Varying a nanobody against a DUF192 protein

The target is a DUF192 domain-containing protein from Alphaproteobacteria.

Target sequence: MNAIFRKAGLALGLSLLAFSAVAQESEDLATIVSGDLRHEFTVEVVDTDETRSRGLMFVEELAPDAGMLFDFFEERPVAFWMQNTLIPLDMLFIKSDGEIARIHENAVPMDRTAIPSGEPVRFVLEIPGGRSAELGLEAGDTLEHPRVGTEAEAAVE

Starting nanobody, numbered sequentially along the chain: ELQLVESGGGLVQAGGSLTVSCAASGRLTDFPYVGWSRQAPGKERELVAGIDLDGKLNYADTVKGRFTISRDNAKNTLYLQMNSLKPEDTAMYYCAAFRPESGIILTEYWGQGTQVTVSG

Predicted starting complex, target first:
């Protein structure tokens, strides 16, 4: 008598919840979670040798809620500099699980000093210089983005 | 192909001094940044000292005032003089160089490392 009761509702609920959370986030949206606060950035994702290497070179303006998300597909030591970069930037060095490992604040335009990640990271988020301080972002905060938690082989979906 | 060979590591008493060196097969002045990284057991590698393209010296806060980086361009050799050593300075020390790959991305090169052990 109770067998009819269990068959339909549970399967639908589980499938929708898991897929809806991942499928609804566009690659244009990167969210930094800092304690109870959520900070949204509209980003361009760069994931080829050419687009990563160009980065924000020659860009003259970046809106306060805009950024560029670099994806290296695997954790590695990375280093950046500000050659041909005309605006100050904050660089958030982010591990494959979305944890911010290090923030470099107010990178100086045209500065040719190397800015290393310090430890292996998969992502770098560049935002306007000073924004991380304005928002109270710090190491240990979390990036939410569709690419976080994927491996290169597992990202087929 | 750049090769980096570290030497001069060893066992030293707390409060003591040690100098490690790095012999390079290419010109160290060709790199926008050369320096020393270290990795303690169970920790991530960290940069502790560097020389940028303009010759400006950089130090991690944990070593400022105790460590001195220098470079002999004629010998293609990088040095790290470490004074007032603490047990927390125990690590594998790597000579590192950053070379432009393209645009804003730099590629890190490092050697095999030399072990520094500070006993209390």
């Amino acid at each position: 008598m109770n067998a009819i009761f269990r068959k339909a509702g549970l399967a639908l609920g589980l499938s929708l919840l898991a897929f809806s959370a991942v499928a609804q986030e566009s690659e244009d949206l990167a969210t930094i979670v800092s304690g109870d606060l959520r900070h949204e950035f509209t980003v361009e994702v760069v994931d080829t040798d050419e687009t990563r290497s160009r980065g924000l070179m020659f860009v003259e303006e970046l809106a306060p809620d805009a950024g560029m998300l670099f994806d290296f597909f695997e954790e590695r030591p990375v280093a950046f500099w500000m050659q041909n970069t005309l605006i100050p930037l904050d660089m958030l060095f982010i591990k494959s699980d979305g944890e911010i490992a290090r923030i470099h604040e107010n990178a100086v335009p045209m500065d040719r000093t190397a800015i290393p990640s310090g430890e292996p990271v998969r992502f770098v988020l560049e935002i306007p210089g000073g924004r991380s301080a304005e928002l109270g972002l710090e190491a240990g905060d979390t990036l939410e983005h569709p690419r976080v938690g994927t491996e290169a082989e597992a990202a087929v979906e | 192909e750049l090769q980096l060979v570290e030497s001069g590591g060893g066992l030293v008493q707390a409060g003591g001094s040690l100098t490690v060196s790095c012999a390079a097969s290419g010109r160290l002045t060709d790199f926008p940044y050369v320096g020393w990284s270290r990795q303690a057991p169970g920790k991530e590698r960290e940069l502790v000292a560097g020389i940028d393209l303009d010759g400006k010296l950089n130090y991690a806060d944990t070593v400022k005032g105790r460590f001195t980086i220098s470079r002999d361009n004629a010998k293609n050799t990088l040095y790290l003089q470490m004074n007032s050593l603490k047990p927390e300075d125990t690590a594998m020390y790597y000579c590192a160089a950053f070379r432009p790959e393209s645009g804003i991305i730099l590629t890190e090169y490092w050697g095999q490392g030399t072990q520094v052990t500070v006993s209390g």

All structures and binding effects described here are computed predictions, and none has been measured in a lab.

The first step makes three substitutions in the binder, Pro32→Tyr + Tyr33→Asn + Leu106→Arg. Their predicted effect on binding, judged against the starting design as the baseline, is a large reduction. Originally, Pro32 and Tyr33 of the CDR1 loop rest on the target's Trp81 and Ala114 respectively, while Leu106 of CDR3 lies against both and against Ala79. The variant cannot be placed reliably on the target. A charged arginine would plausibly suit this nonpolar patch poorly, but any of the three substitutions could be responsible.

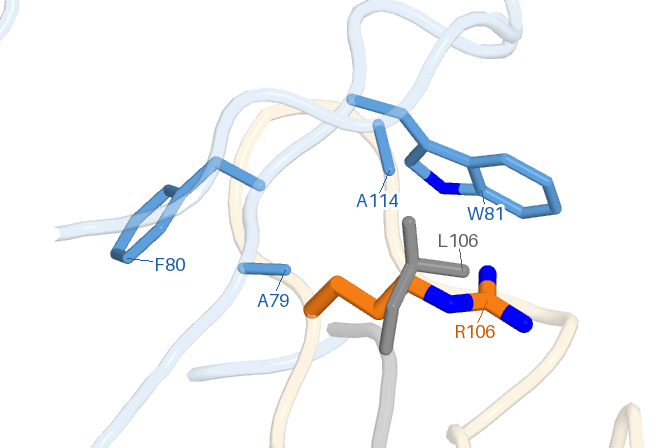
Leu106→Arg beside target Ala79, Phe80, Trp81 and Ala114, with the old side chain in gray, the new one in orange and the target's residues in blue. Only one of the repeated predictions is pictured each time, with dashes for its possible hydrogen bonds; the text follows the consensus of the predictions, so the two can differ.

Within the binder's CDR3, the Glu108→Met change leaves predicted affinity about where it was. Glutamate only grazes the target's Pro77, whereas methionine settles against Pro77 and Pro116. Elsewhere, a hydrogen bond from binder Asp52 to target Thr113 disappears, which may offset the extra nonpolar contact. The substitution is not kept.

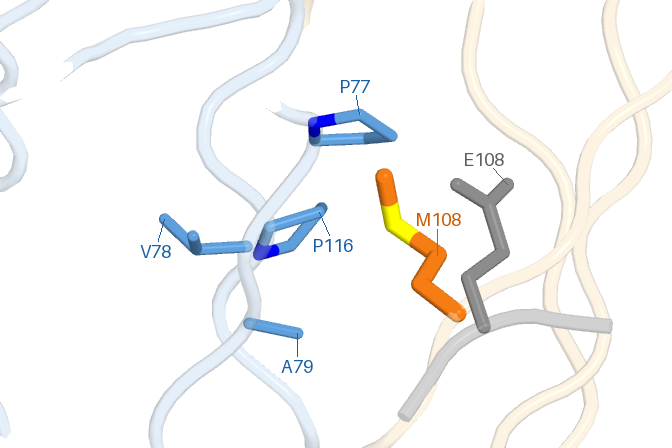
Glu108→Met with target Pro77, Val78, Ala79 and Pro116.

Taken alone, the Ile105→Trp variant is expected to bind far less tightly than the baseline. This CDR3 isoleucine sits against the target's Phe80, and with tryptophan in its place no dependable complex emerges. Both side chains are hydrophobic, so the likely difficulty is fitting in the much larger ring system.

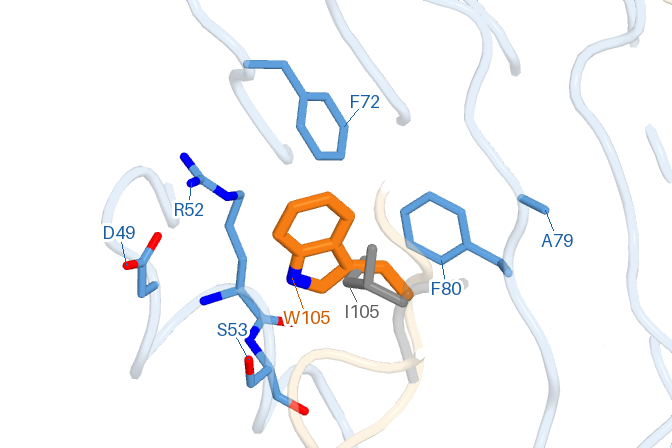
Ile105→Trp among target residues including Arg52, Phe72 and Phe80.

As a variant of the baseline, Ile104→Asn in CDR3 is a stronger binder in the predictions. Isoleucine lies against the target's Ser53, Met57, Phe70 and Phe80, but can form hydrogen bonds only through its backbone. Asparagine keeps the Met57 contact and the backbone pairing with target Trp81, and its amide adds hydrogen bonds to Trp81, Thr85 and the backbone of Gln83. Nearby, binder Glu101 gains a salt bridge to target Arg76. The amide seems to satisfy polar groups that a hydrocarbon cannot, and this variant becomes the baseline.

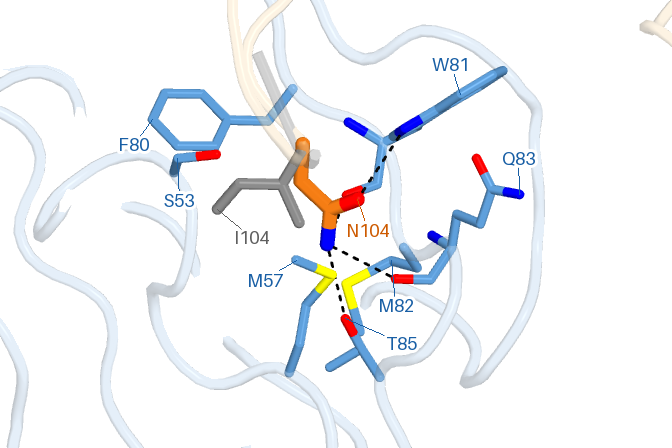
Ile104→Asn with target residues including Met57, Trp81, Gln83 and Thr85.

All told, the next variant, Asn104→Thr, is modelled to bind much more weakly. Threonine still bonds to the backbone of target Trp81, but it sits by Ser53 and Phe80, much as isoleucine did, and gives up Gln83 and Thr85. The salt bridge to target Arg76 also goes. Polarity alone appears insufficient, perhaps because this short, branched side chain cannot reach the same partners.

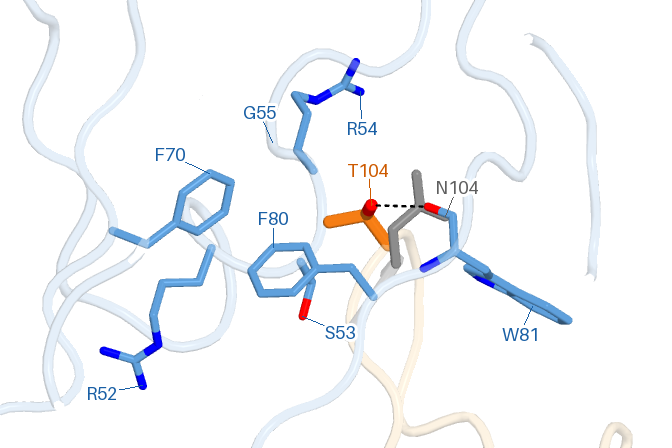
Asn104→Thr near target Ser53, Phe70, Phe80 and Trp81.

The computed effect of Asn104→Asp on binding, judged against the baseline, is neutral. Aspartate has nearly the shape of asparagine and keeps the hydrogen bonds to the target's Trp81 and Thr85, while engaging Asn84 in place of Gln83. This suggests that reach and hydrogen bonding matter more here than whether the group is neutral or negative. The baseline keeps Asn104.

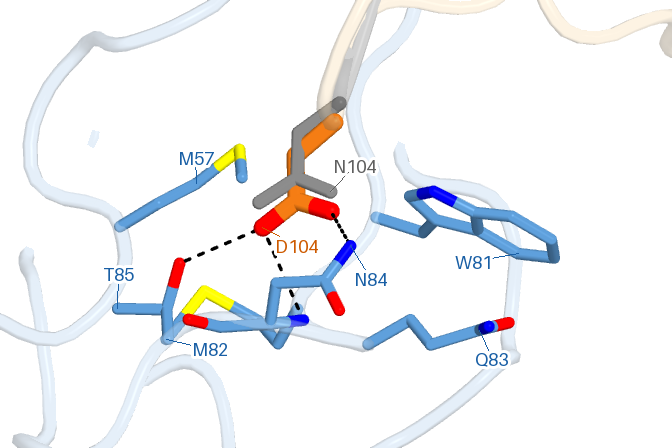
Asn104→Asp near target Met57, Trp81, Asn84 and Thr85.

Within the binder, the combined change Tyr33→Gln + Asn104→Met + Glu108→Asp decreases predicted affinity. In the baseline, Tyr33 spans the target's Arg112, Thr113 and Ala114, but glutamine reaches only Ala114. Methionine lies along target Gly55, Leu56 and Met57 without asparagine's side-chain hydrogen bonds, and the shorter Asp108 loses glutamate's bonds to the backbone of target Val78 and Ala79. Each substitution gives something up, so none can be singled out.

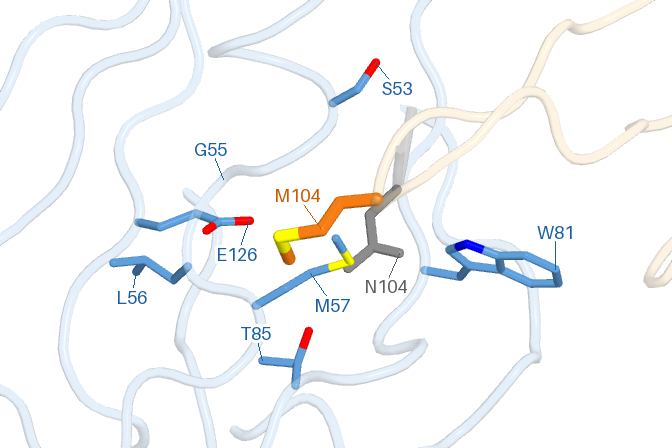
Asn104→Met with target residues including Gly55, Leu56, Met57 and Trp81.

On its own, Asn104→Phe is predicted to bind far less tightly than the baseline. The ring touches a broad stretch of the target, from Arg52 through Gly55 to Met57, Phe70, Phe80 and Trp81, yet it cannot form the hydrogen bonds to Gln83 and Thr85. Wider contact apparently does not make up for those specific polar partners.

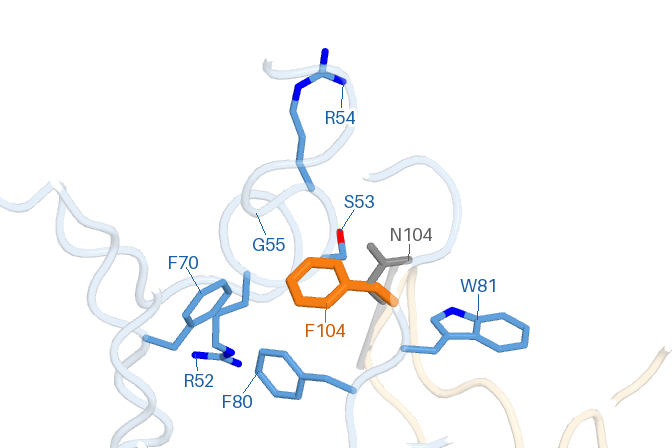
Asn104→Phe among target Arg52 through Gly55, Phe70, Phe80 and Trp81.

As a variant of the baseline, Tyr33→Leu is computed to be a weaker binder. Leucine leaves the target's Arg112, Thr113 and Ala114 and leans on Trp81 instead, while binder Pro32 loses its own contact with that tryptophan. A plausible reading is that tyrosine's long, flat side chain covers a strip of surface that leucine cannot.

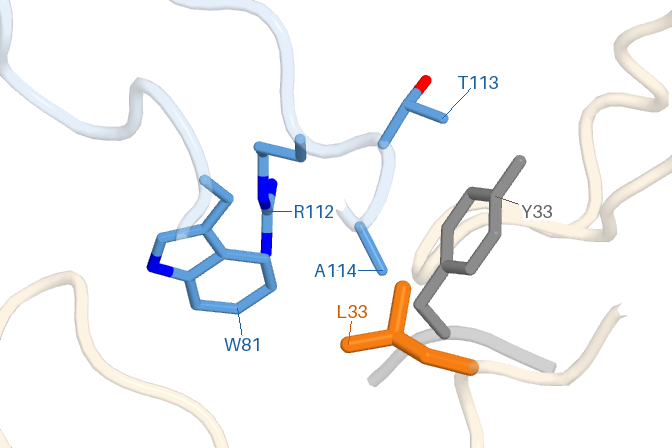
Tyr33→Leu with target Trp81, Arg112, Thr113 and Ala114.

Altogether, the CDR3 variant Phe98→Ile + Gly103→Thr + Leu106→Trp is expected to bind much more weakly. In the baseline, Phe98 covers the target's Ala79, Ala114 and Pro116, the Gly103 backbone bonds to target Ser53, and Leu106 pairs its backbone with target Ala79. No trustworthy bound arrangement is found for the variant. Losing a flexible glycine while reshaping two hydrophobic side chains may disturb the loop, though their separate effects are unknown.

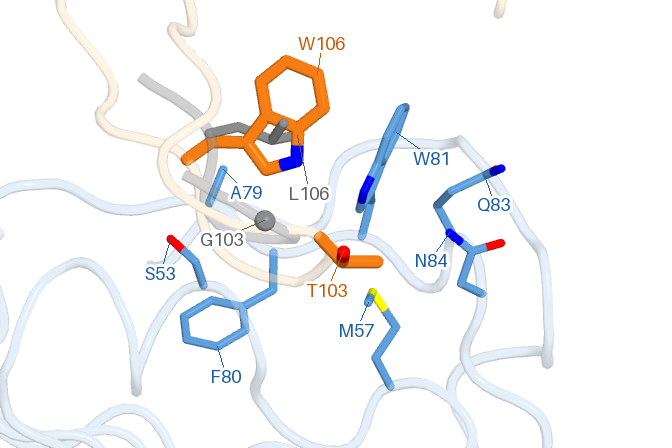
Leu106→Trp and Gly103→Thr with target residues including Ser53, Ala79, Phe80 and Trp81.

The predicted effect of Leu106→Phe on binding, set against the baseline, is an improvement. Phenylalanine retains the backbone pairing with target Ala79 and the contact with Trp81, although it no longer touches Phe80 or Ala114. New hydrogen bonds link binder Arg45 to target Arg102 and binder Glu108 to target Pro77, while the bond to target Val78 is lost. An aromatic ring may suit the neighbouring tryptophan, but these mixed changes do not clearly explain the gain. Phe106 enters the baseline.

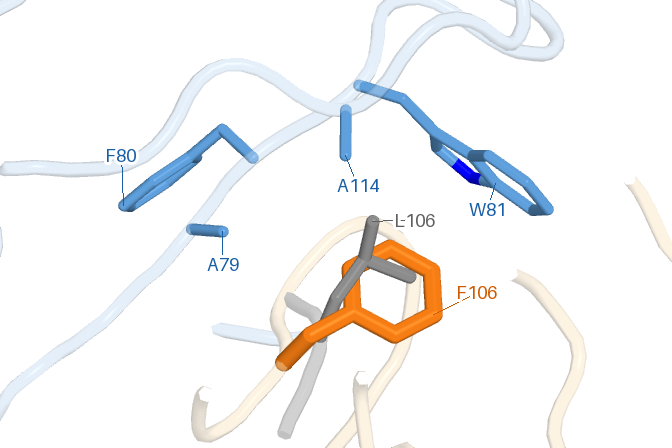
Leu106→Phe beside target Ala79, Phe80, Trp81 and Ala114.

Within the binder, Pro32→Val + Asn58→Ser + Phe106→Leu increases modelled affinity. Valine presses on the target's Trp81, which proline only brushes in the baseline. In CDR2, Ser58 gives up asparagine's hydrogen bond to target Thr113, and in CDR3 the restored Leu106 regains target Phe80 and Ala114. Since leucine fared less well than phenylalanine a step earlier, the gain probably involves position 32, position 58 or both, but neither is tested alone. All three substitutions carry into the new baseline.

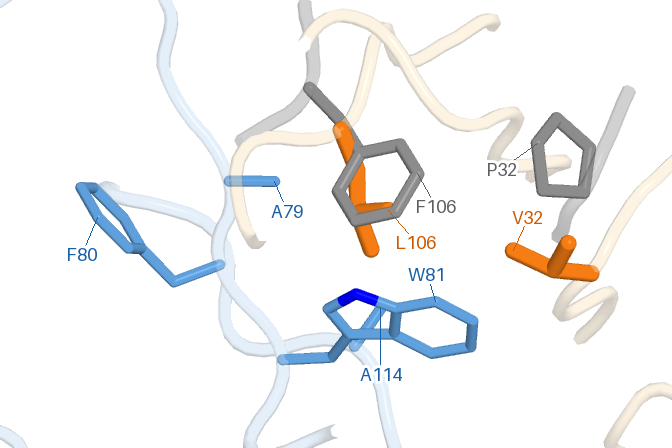
Phe106→Leu and Pro32→Val with target Ala79, Phe80, Trp81 and Ala114.

All told, the Tyr33→Ser variant binds much more weakly in the predictions. Serine hardly reaches the target's Ala114 and makes no contact with Arg112 or Thr113. A salt bridge between binder framework residue Glu44 and target Arg102 is lost too. Serine keeps a hydroxyl group, so tyrosine's value seems to lie in its ring and its reach.

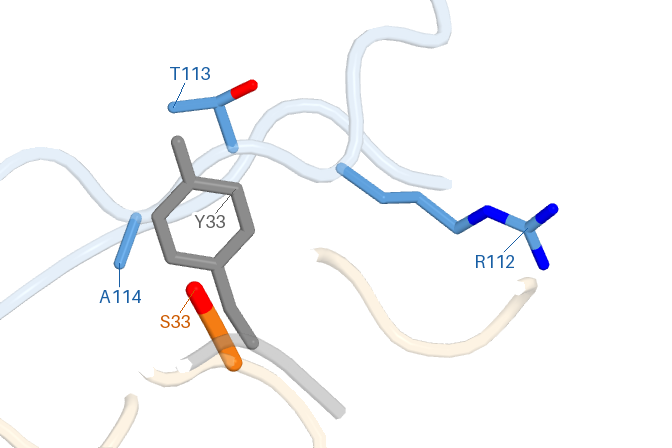
Tyr33→Ser beside target Arg112, Thr113 and Ala114.

The effect of Tyr33→Phe + Ser58→Arg + Phe98→Lys on computed binding is a large reduction from the baseline. The variant has no reliable placement, so its contacts cannot be read. Lysine brings a charge to where Phe98 meets the target's nonpolar Ala79, Ala114 and Pro116, and arginine adds bulk near target Thr113. Either could be costly, and this step cannot tell us whether Phe33 would be tolerated alone.

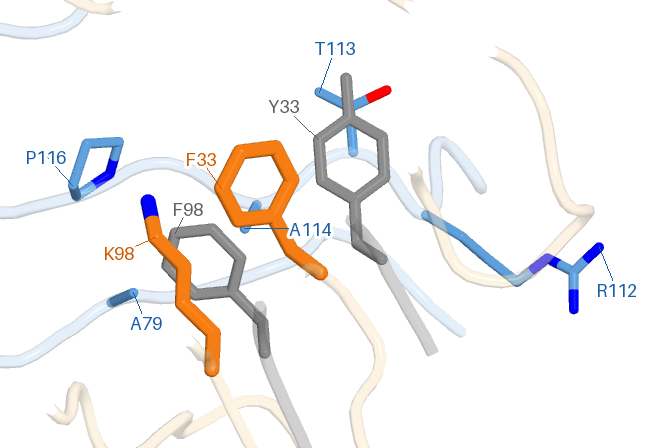
Phe98→Lys and Tyr33→Phe with target Ala79, Arg112, Thr113, Ala114 and Pro116.

Made by itself in the binder, the Tyr33→Gln change lowers predicted affinity. Glutamine touches the target's Ala114 and forms a hydrogen bond to its backbone, but lets go of Arg112 and Thr113. Here, in contrast to binder position 104, broad coverage seems worth more than added hydrogen bonding.

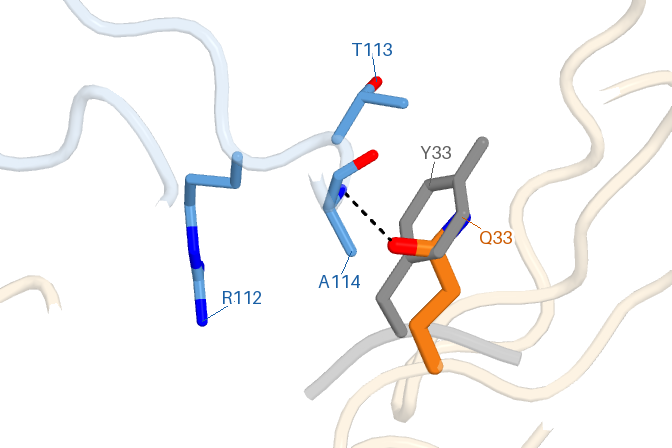
Tyr33→Gln beside target Arg112, Thr113 and Ala114.

Taken alone, the Phe98→Tyr variant is expected to bind about as tightly as the baseline. The ring stays on the target's Ala79 and Ala114, though it loses Pro116. The aromatic ring probably does most of the work, and the hydroxyl finds no partner on the target. Phe98 stays.

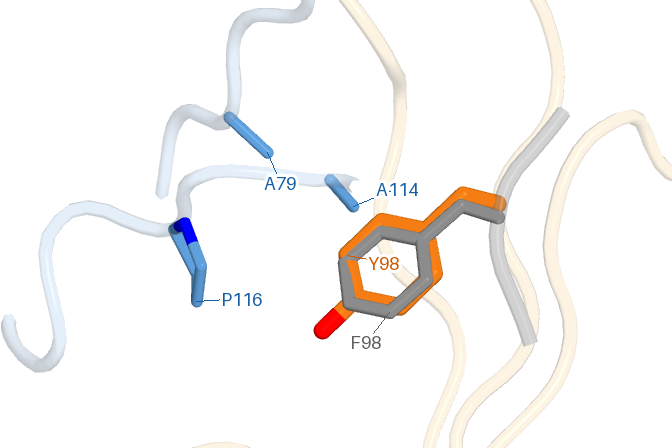
Phe98→Tyr with target Ala79, Ala114 and Pro116.

As a variant of the baseline, Asp54→Glu + Phe98→Val + Asn104→Met is modelled as a far weaker binder. Asp54 in CDR2 forms a salt bridge with target Arg112, which the longer glutamate does not hold despite having the same charge. Valine loses target Pro116, and methionine again lacks the hydrogen bonds to target Gln83 and Thr85. Binder Tyr33 also slips off target Thr113 and Ala114, so the penalty may have several sources.

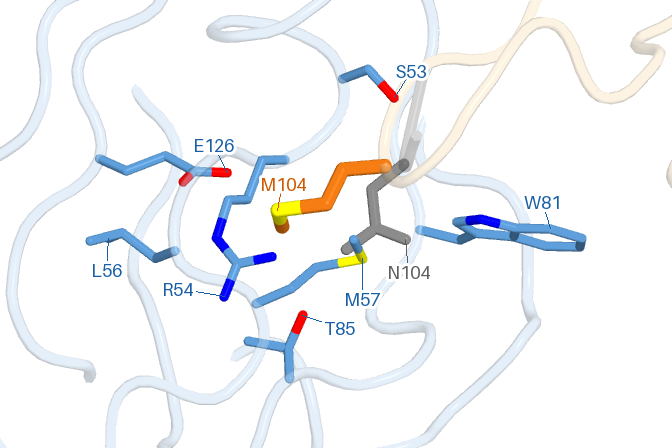
Asn104→Met near target Ser53, Leu56, Met57, Trp81 and Thr85.

Overall, the Leu53→Tyr + Glu101→Arg + Ser102→Thr variant is predicted to bind much more weakly. In the baseline, Leu53 of CDR2 touches the target's Trp81 and Arg112, while in CDR3 Glu101 pairs with target Arg76 and Ser102 bonds to target Ser53. The variant yields no convincing complex. Placing one arginine opposite another is a reasonable suspect, but the added bulk at the other two positions could matter as well.

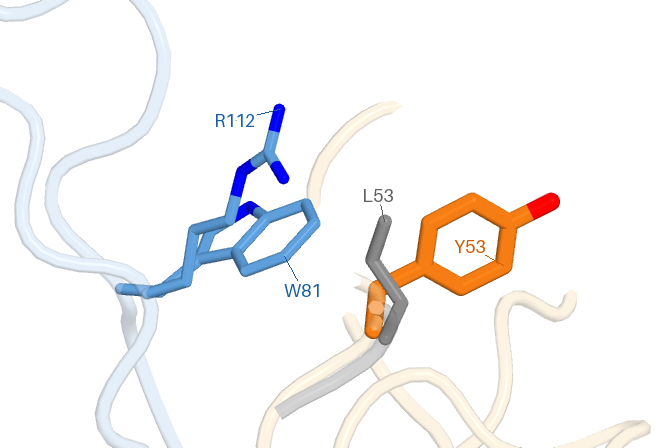
Leu53→Tyr with target Trp81 and Arg112, shown with the variant laid onto the earlier design's pose.

The best design overall carries Pro32→Val + Asn58→Ser + Ile104→Asn relative to the start, with position 106 back at leucine. It is predicted to bind far better than the starting nanobody, and its interface is modelled with confidence.

Final sequence: ELQLVESGGGLVQAGGSLTVSCAASGRLTDFVYVGWSRQAPGKERELVAGIDLDGKLSYADTVKGRFTISRDNAKNTLYLQMNSLKPEDTAMYYCAAFRPESGNILTEYWGQGTQVTVSG

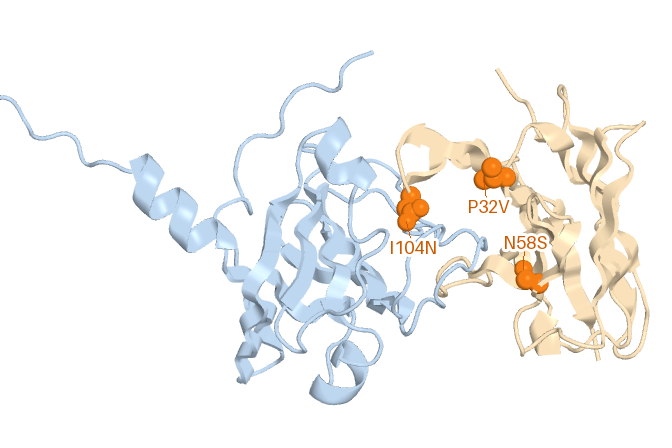
The whole final complex, with the target in pale blue, the binder in pale orange and the side chains that differ from the start as orange spheres.

The predictions favor a binder whose CDR3 pairs backbone to backbone with the target's Trp81 and Ala79, through positions 104 and 106. At binder position 104 they prefer asparagine or aspartate, both of which hydrogen bond to target Trp81 and Thr85. Around that polar anchor they favor hydrophobic binder residues: isoleucine at 105, leucine or phenylalanine at 106 (phenylalanine is ahead in the direct comparison), and phenylalanine or tyrosine at 98.

Outside CDR3, they favor Tyr33 lying across the target's Arg112, Thr113 and Ala114. The best design also sets Val32 and Leu53 against target Trp81, and its acidic Glu44, Asp54 and Glu101 meet target Arg102, Arg112 and Arg76 respectively, although no step isolates those contributions.

In the binder, the predictions argue against threonine, phenylalanine or isoleucine at 104, against serine, leucine or glutamine at 33, and against tryptophan at 105. Positive charges at 98, 101 or 106 and methionine at 104 also deserve caution, though the evidence against them comes only from combined substitutions.